A nanobody against an AraC family transcriptional regulator

The target was an AraC family transcriptional regulator from Paracoccaceae, possibly a single domain of the full protein.

Target sequence: MEPEIETAPERRLVGFADAFTVETRHRIGELWQAFLKDAQHIRNRVPGALYGVSFSADGKGGFRYAVAVEVDPLPEQRPQRSCVVTLSAGKYAVLRRFAPIEELPRAFDEMFTEWLPGSGWCQREGAVFERYPDDPRNGPDGVAWEIWVPVQA

Starting nanobody: QVQLVESGGGLVQAGGSLRLSCAASGRTSIIALAGWFRQAPGKEREFVAVVNNDNGKTDYAHSVKGRFTISRDNAKNTVYLQMNSLKPEDTAVYYCAVSLSQSGSYGFSYWGQGTQVTVSS

The predicted pose of the binder on its target:
């Protein structure tokens, strides 16, 4: 596992978010469906990727999840019920793969349990997120995906 | 653990119709959404249509609403895209994709190989 350290600017995303629990997480599909319907109306999109952001975990199985695209600049008019998500500026540990999506949860766990402790880096405040590039290789053999962890020395 | 195979693409004159099929196999009981996307040369893959397996609701990209219809045959695990009033701008590779109920953080996780649709003027 070979994450790379990258410095990124602040990014603003526009998308749809909702609250979920372990029991209701199967309903994230409804969130994706709403996003697909209205994403074409999001102005100033930065092309090339979709974002999945998990945040606001409550320690009791509750969390929020957002599906979004990057915008620049942030448009004044946005789809009804959309939200703005801010990804912090700074350093990130970034793992990039083209692989079956089933490998992502294990890679995610290994980043936190195996790589990060020995890396010399610490997790900093900011969202942990998945980035799904629009990669022409996406198909039956796998999809391109990235895991982004905000870090500091 | 889901395989998707598209069929039904081809060459058609503007104003014509085509019906695409997407046959799903494997662990199909965990499919939450089934949909169609398309990619023209030099462009991003874009959303076309989606159906929710739990409640049957459908949604469409603005550019195809009223011309395209997504539907399901649950007995055959097959999703269809009926494309009417085709325009040259609809020329693209069309991909079937599904989202799973247990992995909601990944969006559309399984994709087919794609089928070419070419609309001549």
């Amino acid at each position: 596992m070979e994450p790379e350290i990258e410095t990124a600017p602040e990014r603003r995303l526009v998308g749809f978010a909702d609250a979920f629990t372990v029991e209701t997480r199967h309903r994230i599909g409804e969130l994706w469906q709403a996003f697909l319907k209205d994403a074409q109306h999001i102005r100033n999109r930065v092309p090339g990727a979709l974002y999945g952001v998990s945040f606001s975990a409550d320690g009791k199985g509750g969390f929020r999840y957002a599906v979004a695209v990057e915008v620049d600049p942030l448009p004044e008019q946005r789809p009804q019920r959309s939200c703005v998500v801010t990804l912090s500026a700074g350093k990130y540990a970034v793992l990039r793969r083209f692989a079956p999506i089933e490998e992502l949860p294990r890679a995610f766990d290994e980043m936190f349990t195996e790589w990060l402790p020995g890396s010399g880096w610490c997790q900093r405040e900011g969202a942990v997120f998945e980035r799904y590039p629009d990669d022409p290789r996406n198909g039956p053999d796998g999809v391109a995906w990235e895991i982004w962890v905000p870090v500091q020395a | 653990q889901v395989q998707l195979v598209e069929s039904g693409g081809g060459l058609v004159q503007a104003g014509g119709s085509l019906r695409l099929s997407c046959a799903a196999s494997g662990r199909t009981s965990i499919i939450a959404l089934a949909g169609w996307f398309r990619q023209a040369p030099g462009k991003e893959r874009e959303f076309v249509a989606v159906v929710n397996n739990d409640n049957g609701k459908t949604d469409y990209a603005h550019s195809v609403k009223g011309r395209f219809t997504i539907s399901r045959d649950n007995a055959k695990n097959t999703v269809y895209l009926q494309m009417n009033s085709l325009k040259p701008e609809d020329t693209a590779v069309y991909y079937c994709a599904v989202s799973l109920s247990q992995s909601g953080s990944y969006g559309f996780s399984y994709w087919g190989q794609g089928t070419q649709v070419t609309v001549s003027s």

Residues are numbered sequentially along each chain, without an antibody numbering scheme. The site on the target included a helical stretch bearing W32, Q33, L36, K37 and Q40, another bearing I101, E102, L104 and P105, strand residues such as Y65 and Y132, and loops around P47 and from D134 to P140. No measurements entered this account, and every structure and outcome was computed. Each design was made from, and compared with, the best so far, called the current lead.

Design 1. With F108W in place, the target was predicted to be engaged far worse than by the starting nanobody. In CDR3, F108 had rested against target L36, whereas the variant could not be placed with confidence. The larger indole may not have fitted there.

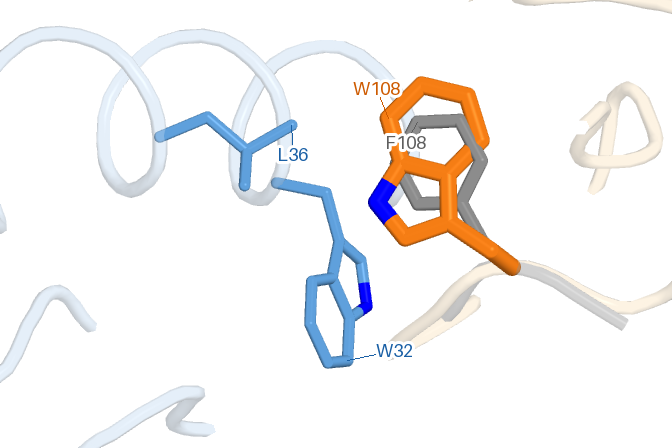
F108W beside target W32 and L36, with the old side chain gray, the new one orange and target residues blue. In every panel, a dashed line is a polar contact in that particular model; the text counts only contacts that most of the models share.

Design 2. The Q102E variant, modelled with the target, was seemingly a stronger binder and became the current lead. Neither side chain at this CDR3 position held a steady contact. In the framework, E44 gained a salt bridge to target R45, F47 met target K37, and H62 exchanged its backbone hydrogen bond to target Q40 for packing against target H41. Any benefit was presumably indirect.

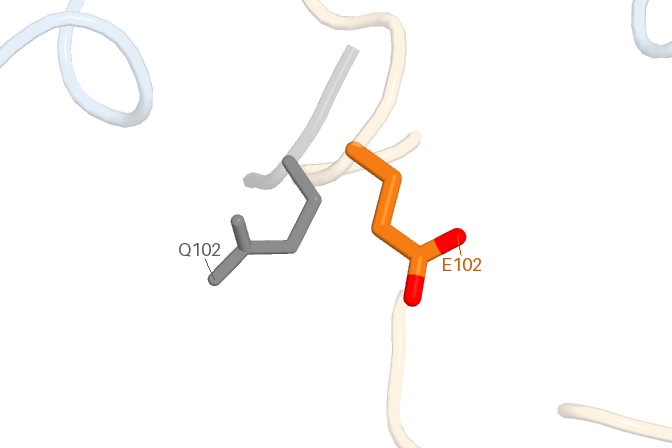
Q102E, with no target residue near enough to draw.

Design 3. As far as predicted binding went, A34M was severely detrimental. In CDR1, A34 had made no lasting contact with the target, yet methionine left no reliable pose. Lost contacts at this position could not explain that, though the longer side chain may have disturbed the nanobody's own packing.

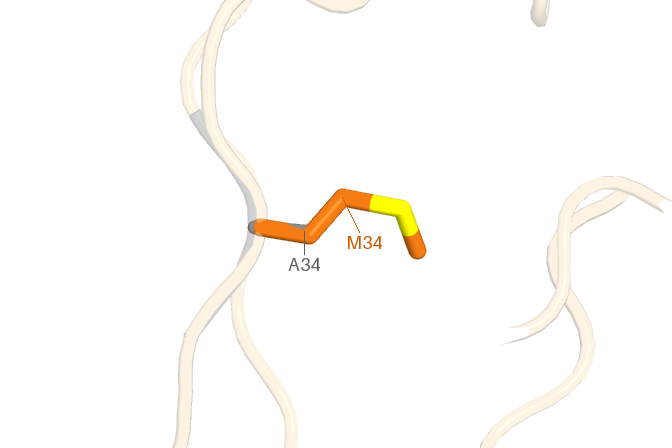
A34M, with no target residue in drawing range.

Design 4. On this prediction, N53F made binding about the same, and it was not kept. Neither asparagine nor phenylalanine engaged the target from this CDR2 position. Elsewhere, binder H62 regained its backbone hydrogen bond to target Q40, while binder F47 parted from target K37.

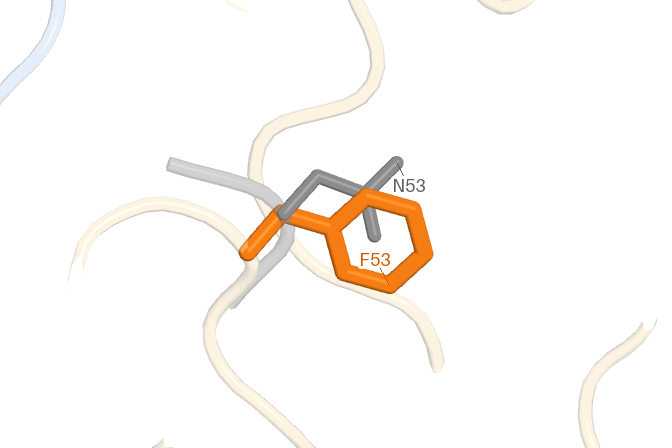
N53F, with no target residue close enough to show.

Design 5. With L33I in place, the modelled nanobody engaged the target worse than the current lead did. The CDR1 leucine had lain against target G29 and Q33, but isoleucine kept only Q33, and framework packing against target K37 and H41 also lapsed. Branching nearer the backbone apparently suited this helix less well.

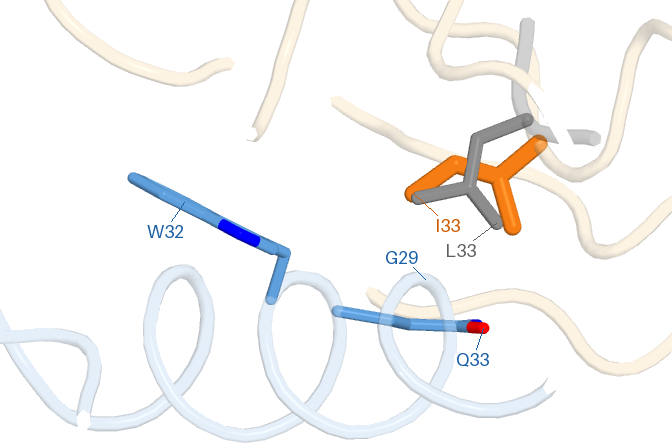
L33I with target G29, W32 and Q33.

Design 6. The D59W variant was modelled as a far weaker binder. In CDR2, D59 had formed a hydrogen bond to target Q33 and lain against target K37 in a salt bridge. With tryptophan, no dependable complex emerged, plausibly because a bulky neutral ring could not stand in for the carboxylate.

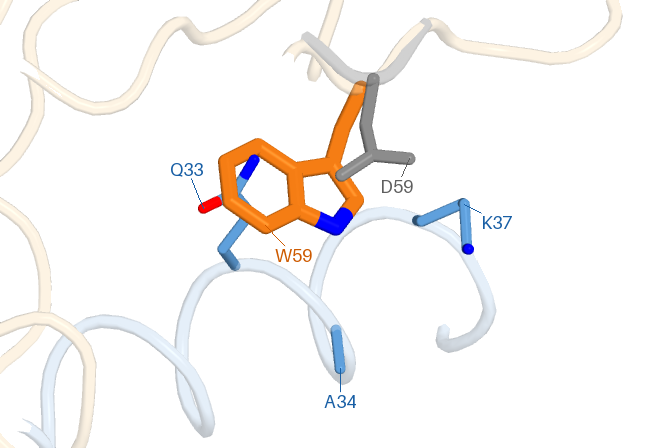
D59W with target Q33, A34 and K37.

Design 7. For computed binding, S105F was essentially neutral, and serine stayed. This CDR3 residue had only grazed target I28 and W32, and phenylalanine did likewise while also brushing Y65. The ring seemingly buried too little surface to matter.

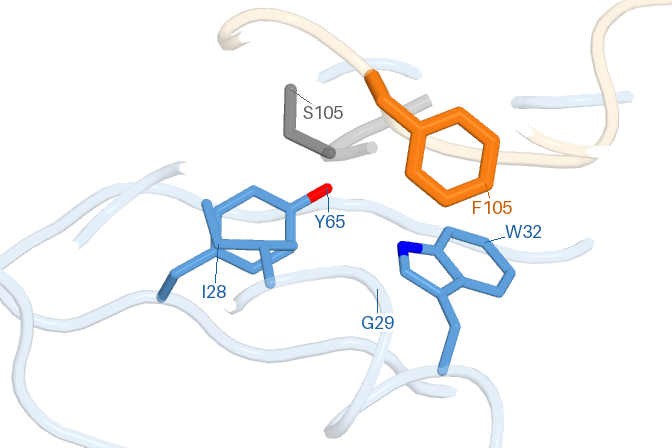
S105F with target I28, G29, W32 and Y65.

Design 8. The prediction for S103H was stronger binding, and the replacement joined Q102E in the current lead. The CDR3 serine had lacked a steady partner, and histidine made only glancing contact with target E102. An imidazole can pair favorably with a carboxylate, but so light a touch hardly explained the gain.

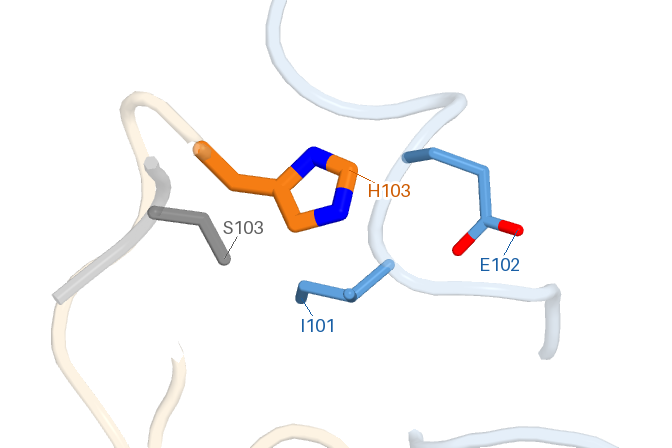
S103H with target I101 and E102.

Design 9. With S109L in place, predicted engagement fell far below that of the current lead. In CDR3, S109 had sat against target I101, and the variant found no convincing pose. Although leucine is a natural partner for isoleucine, there was probably too little room for it.

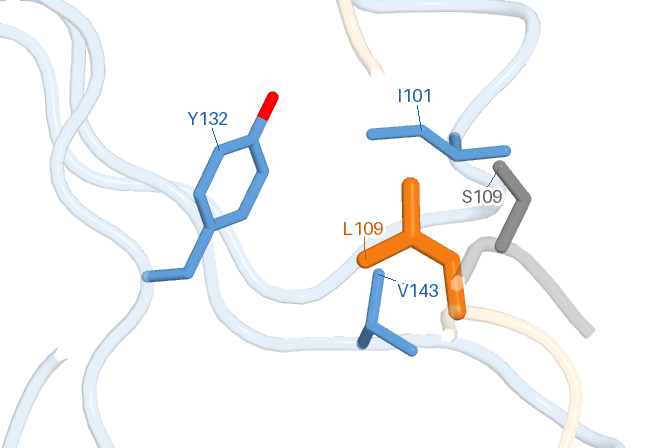
S109L with target I101, Y132 and V143.

Design 10. Modelled with the target, the G107R variant appeared a much weaker binder. The CDR3 glycine had just skimmed target W32, and with arginine the nanobody's placement became uncertain. A long, charged side chain may have crowded this largely nonpolar region, or the loop may have needed glycine's flexibility.

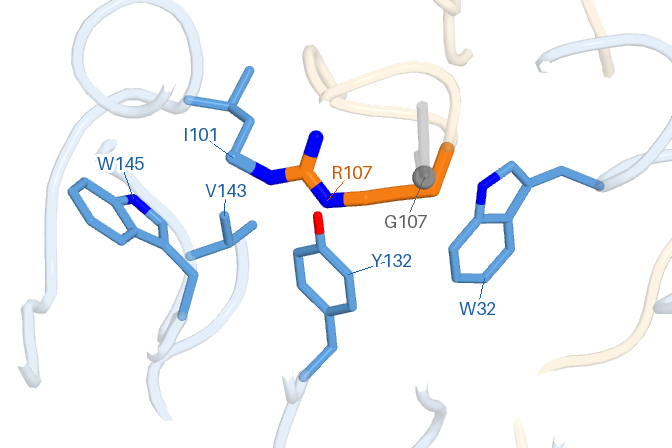
G107R with target W32, I101, Y132, V143 and W145.

Design 11. As far as modelled binding went, Y110W was highly detrimental. The CDR3 tyrosine had packed against target I101 and E102 and formed a hydrogen bond to the latter. Tryptophan instead met target R106, with the nanobody in a different pose. Both the shape and the hydroxyl of tyrosine may have mattered.

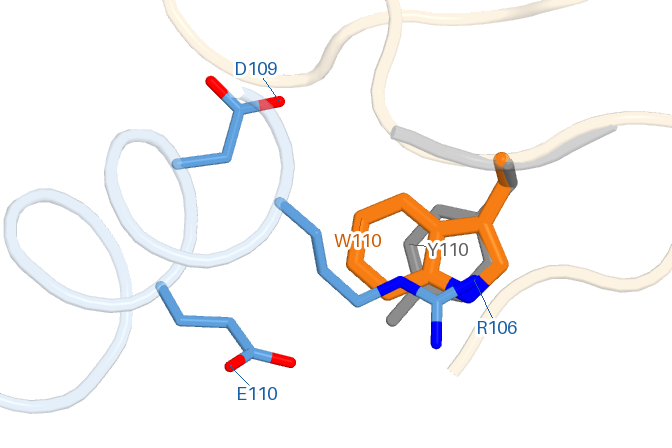
Y110W with target R106, D109 and E110.

Design 12. On this prediction, S99I made binding stronger, and it was added to the current lead. Where the CDR3 serine had made no consistent contact, isoleucine lay against target W32. Binder L33 also reached W32, binder V50 met target L36, and the backbone of binder Y60 formed a hydrogen bond to target Q40. Fuller hydrophobic cover of the helix probably outweighed the loss of the salt bridge between binder E44 and target R45.

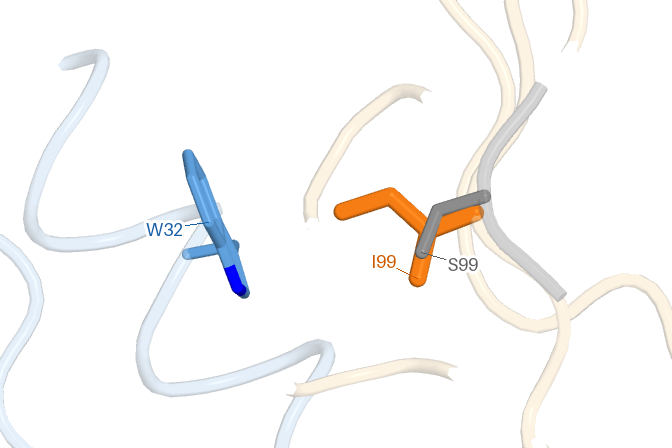
S99I with target W32.

Design 13. With K57S in place, the target was predicted to be engaged about as well as by the current lead, which kept its lysine. This CDR2 residue had formed a hydrogen bond to target Q33 through its backbone. Serine also bonded to Q33, although binder V50 lost its packing there. The lysine's charge thus seemed dispensable.

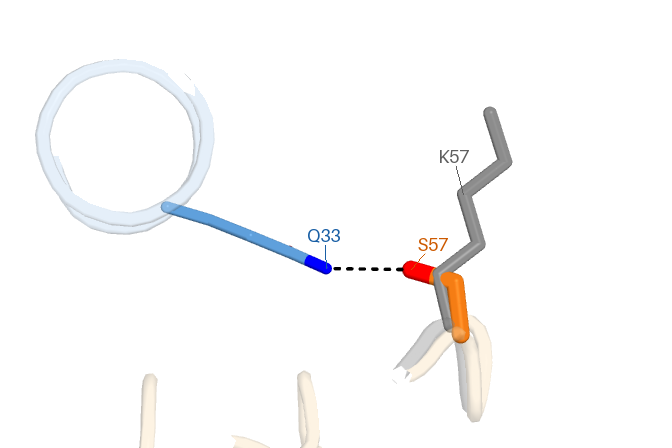
K57S with target Q33.

Design 14. The modelled Y106M variant was seemingly no different as a binder and was not carried forward. The CDR3 tyrosine had rested on target I101, L104 and P105, whereas methionine lightly touched target W32, Y65, E130 and Y132. The salt bridge from binder E44 to target R45 returned, perhaps offsetting the lost packing.

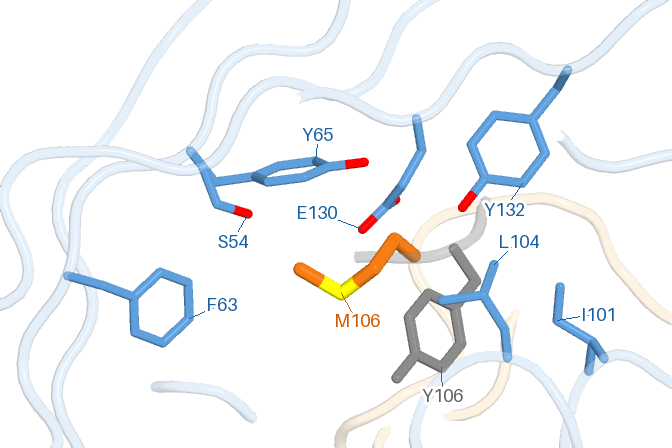
Y106M with target S54, F63, Y65, I101, L104, E130 and Y132.

Design 15. For predicted binding, L33A was strongly detrimental. Leucine had by now covered target W32 and Q33, but alanine scarcely reached Q33. The pose shifted, and binder V50, Y60 and I99 lost their respective contacts with target L36, Q40 and W32. Together with L33I, this suggested that leucine's reach and shape helped seat the nanobody on the helix.

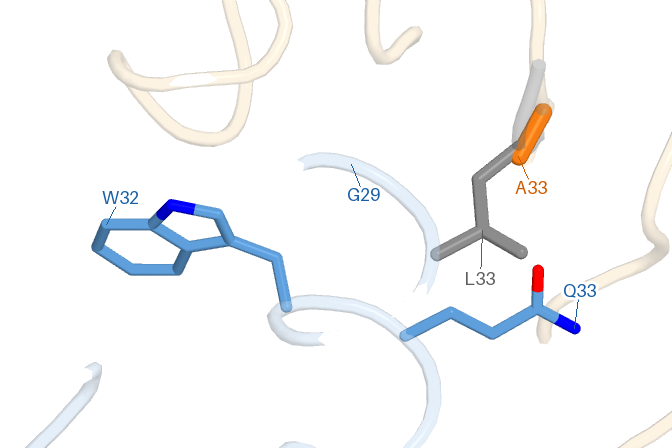
L33A with target G29, W32 and Q33.

Design 16. As computed, I99F made binding far weaker. Phenylalanine retained isoleucine's contact with target W32 and added L36, but the pose moved. Binder Q1 gained hydrogen bonds to target I101 and P140, and binder Q3 met P140, while binder E44 left target P47, G48 and the like-charged D134. The ring may have been large enough to lever the nanobody out of position.

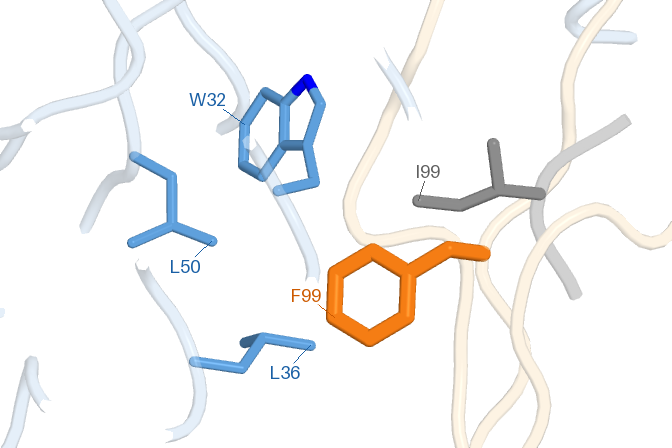
I99F with target W32, L36 and L50.

The best overall was design 12, carrying S99I+Q102E+S103H. It was predicted to bind far better than the starting nanobody, with a confidently modelled interface.

Final nanobody: QVQLVESGGGLVQAGGSLRLSCAASGRTSIIALAGWFRQAPGKEREFVAVVNNDNGKTDYAHSVKGRFTISRDNAKNTVYLQMNSLKPEDTAVYYCAVILSEHGSYGFSYWGQGTQVTVSS

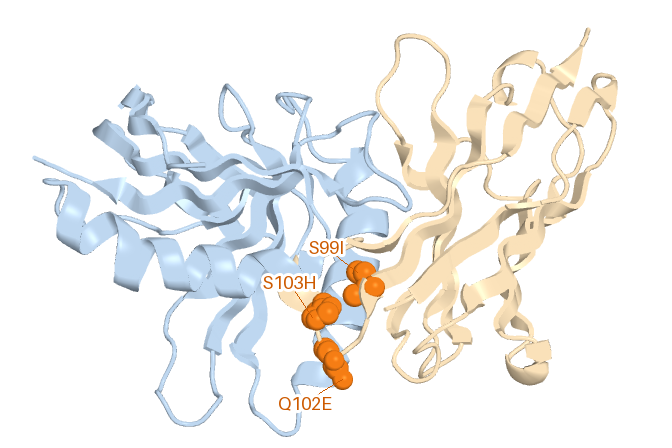
The whole final complex, with the target pale blue, the binder pale orange and the side chains changed from the start as orange spheres.

The predictions favored closely fitted hydrophobic cover for target W32 and L36, supplied by binder L33, F37, F47, V50, I99 and F108. Fit seemed to count for more than bulk: leucine surpassed isoleucine and alanine at 33, isoleucine surpassed serine and phenylalanine at 99, and phenylalanine surpassed tryptophan at 108. Beside this patch, target Q33 formed hydrogen bonds with binder N52, D59 and the backbone of K57, and the acidic D59 lay against target K37.

Around target I101 and E102, the predictions favored a small binder residue at 109 and a hydrogen-bonding tyrosine at 110, while framework E44, R45, W111 and Q113 met the target's loops. Glutamate at binder position 102 and histidine at 103 were preferred for reasons the contacts left unclear, and positions 53, 57, 105 and 106 tolerated the replacements tried. The changes to avoid, on these predictions, were trimming or reshaping binder L33, putting phenylalanine at 99, and adding bulk at 34, 59 or 107 through 110.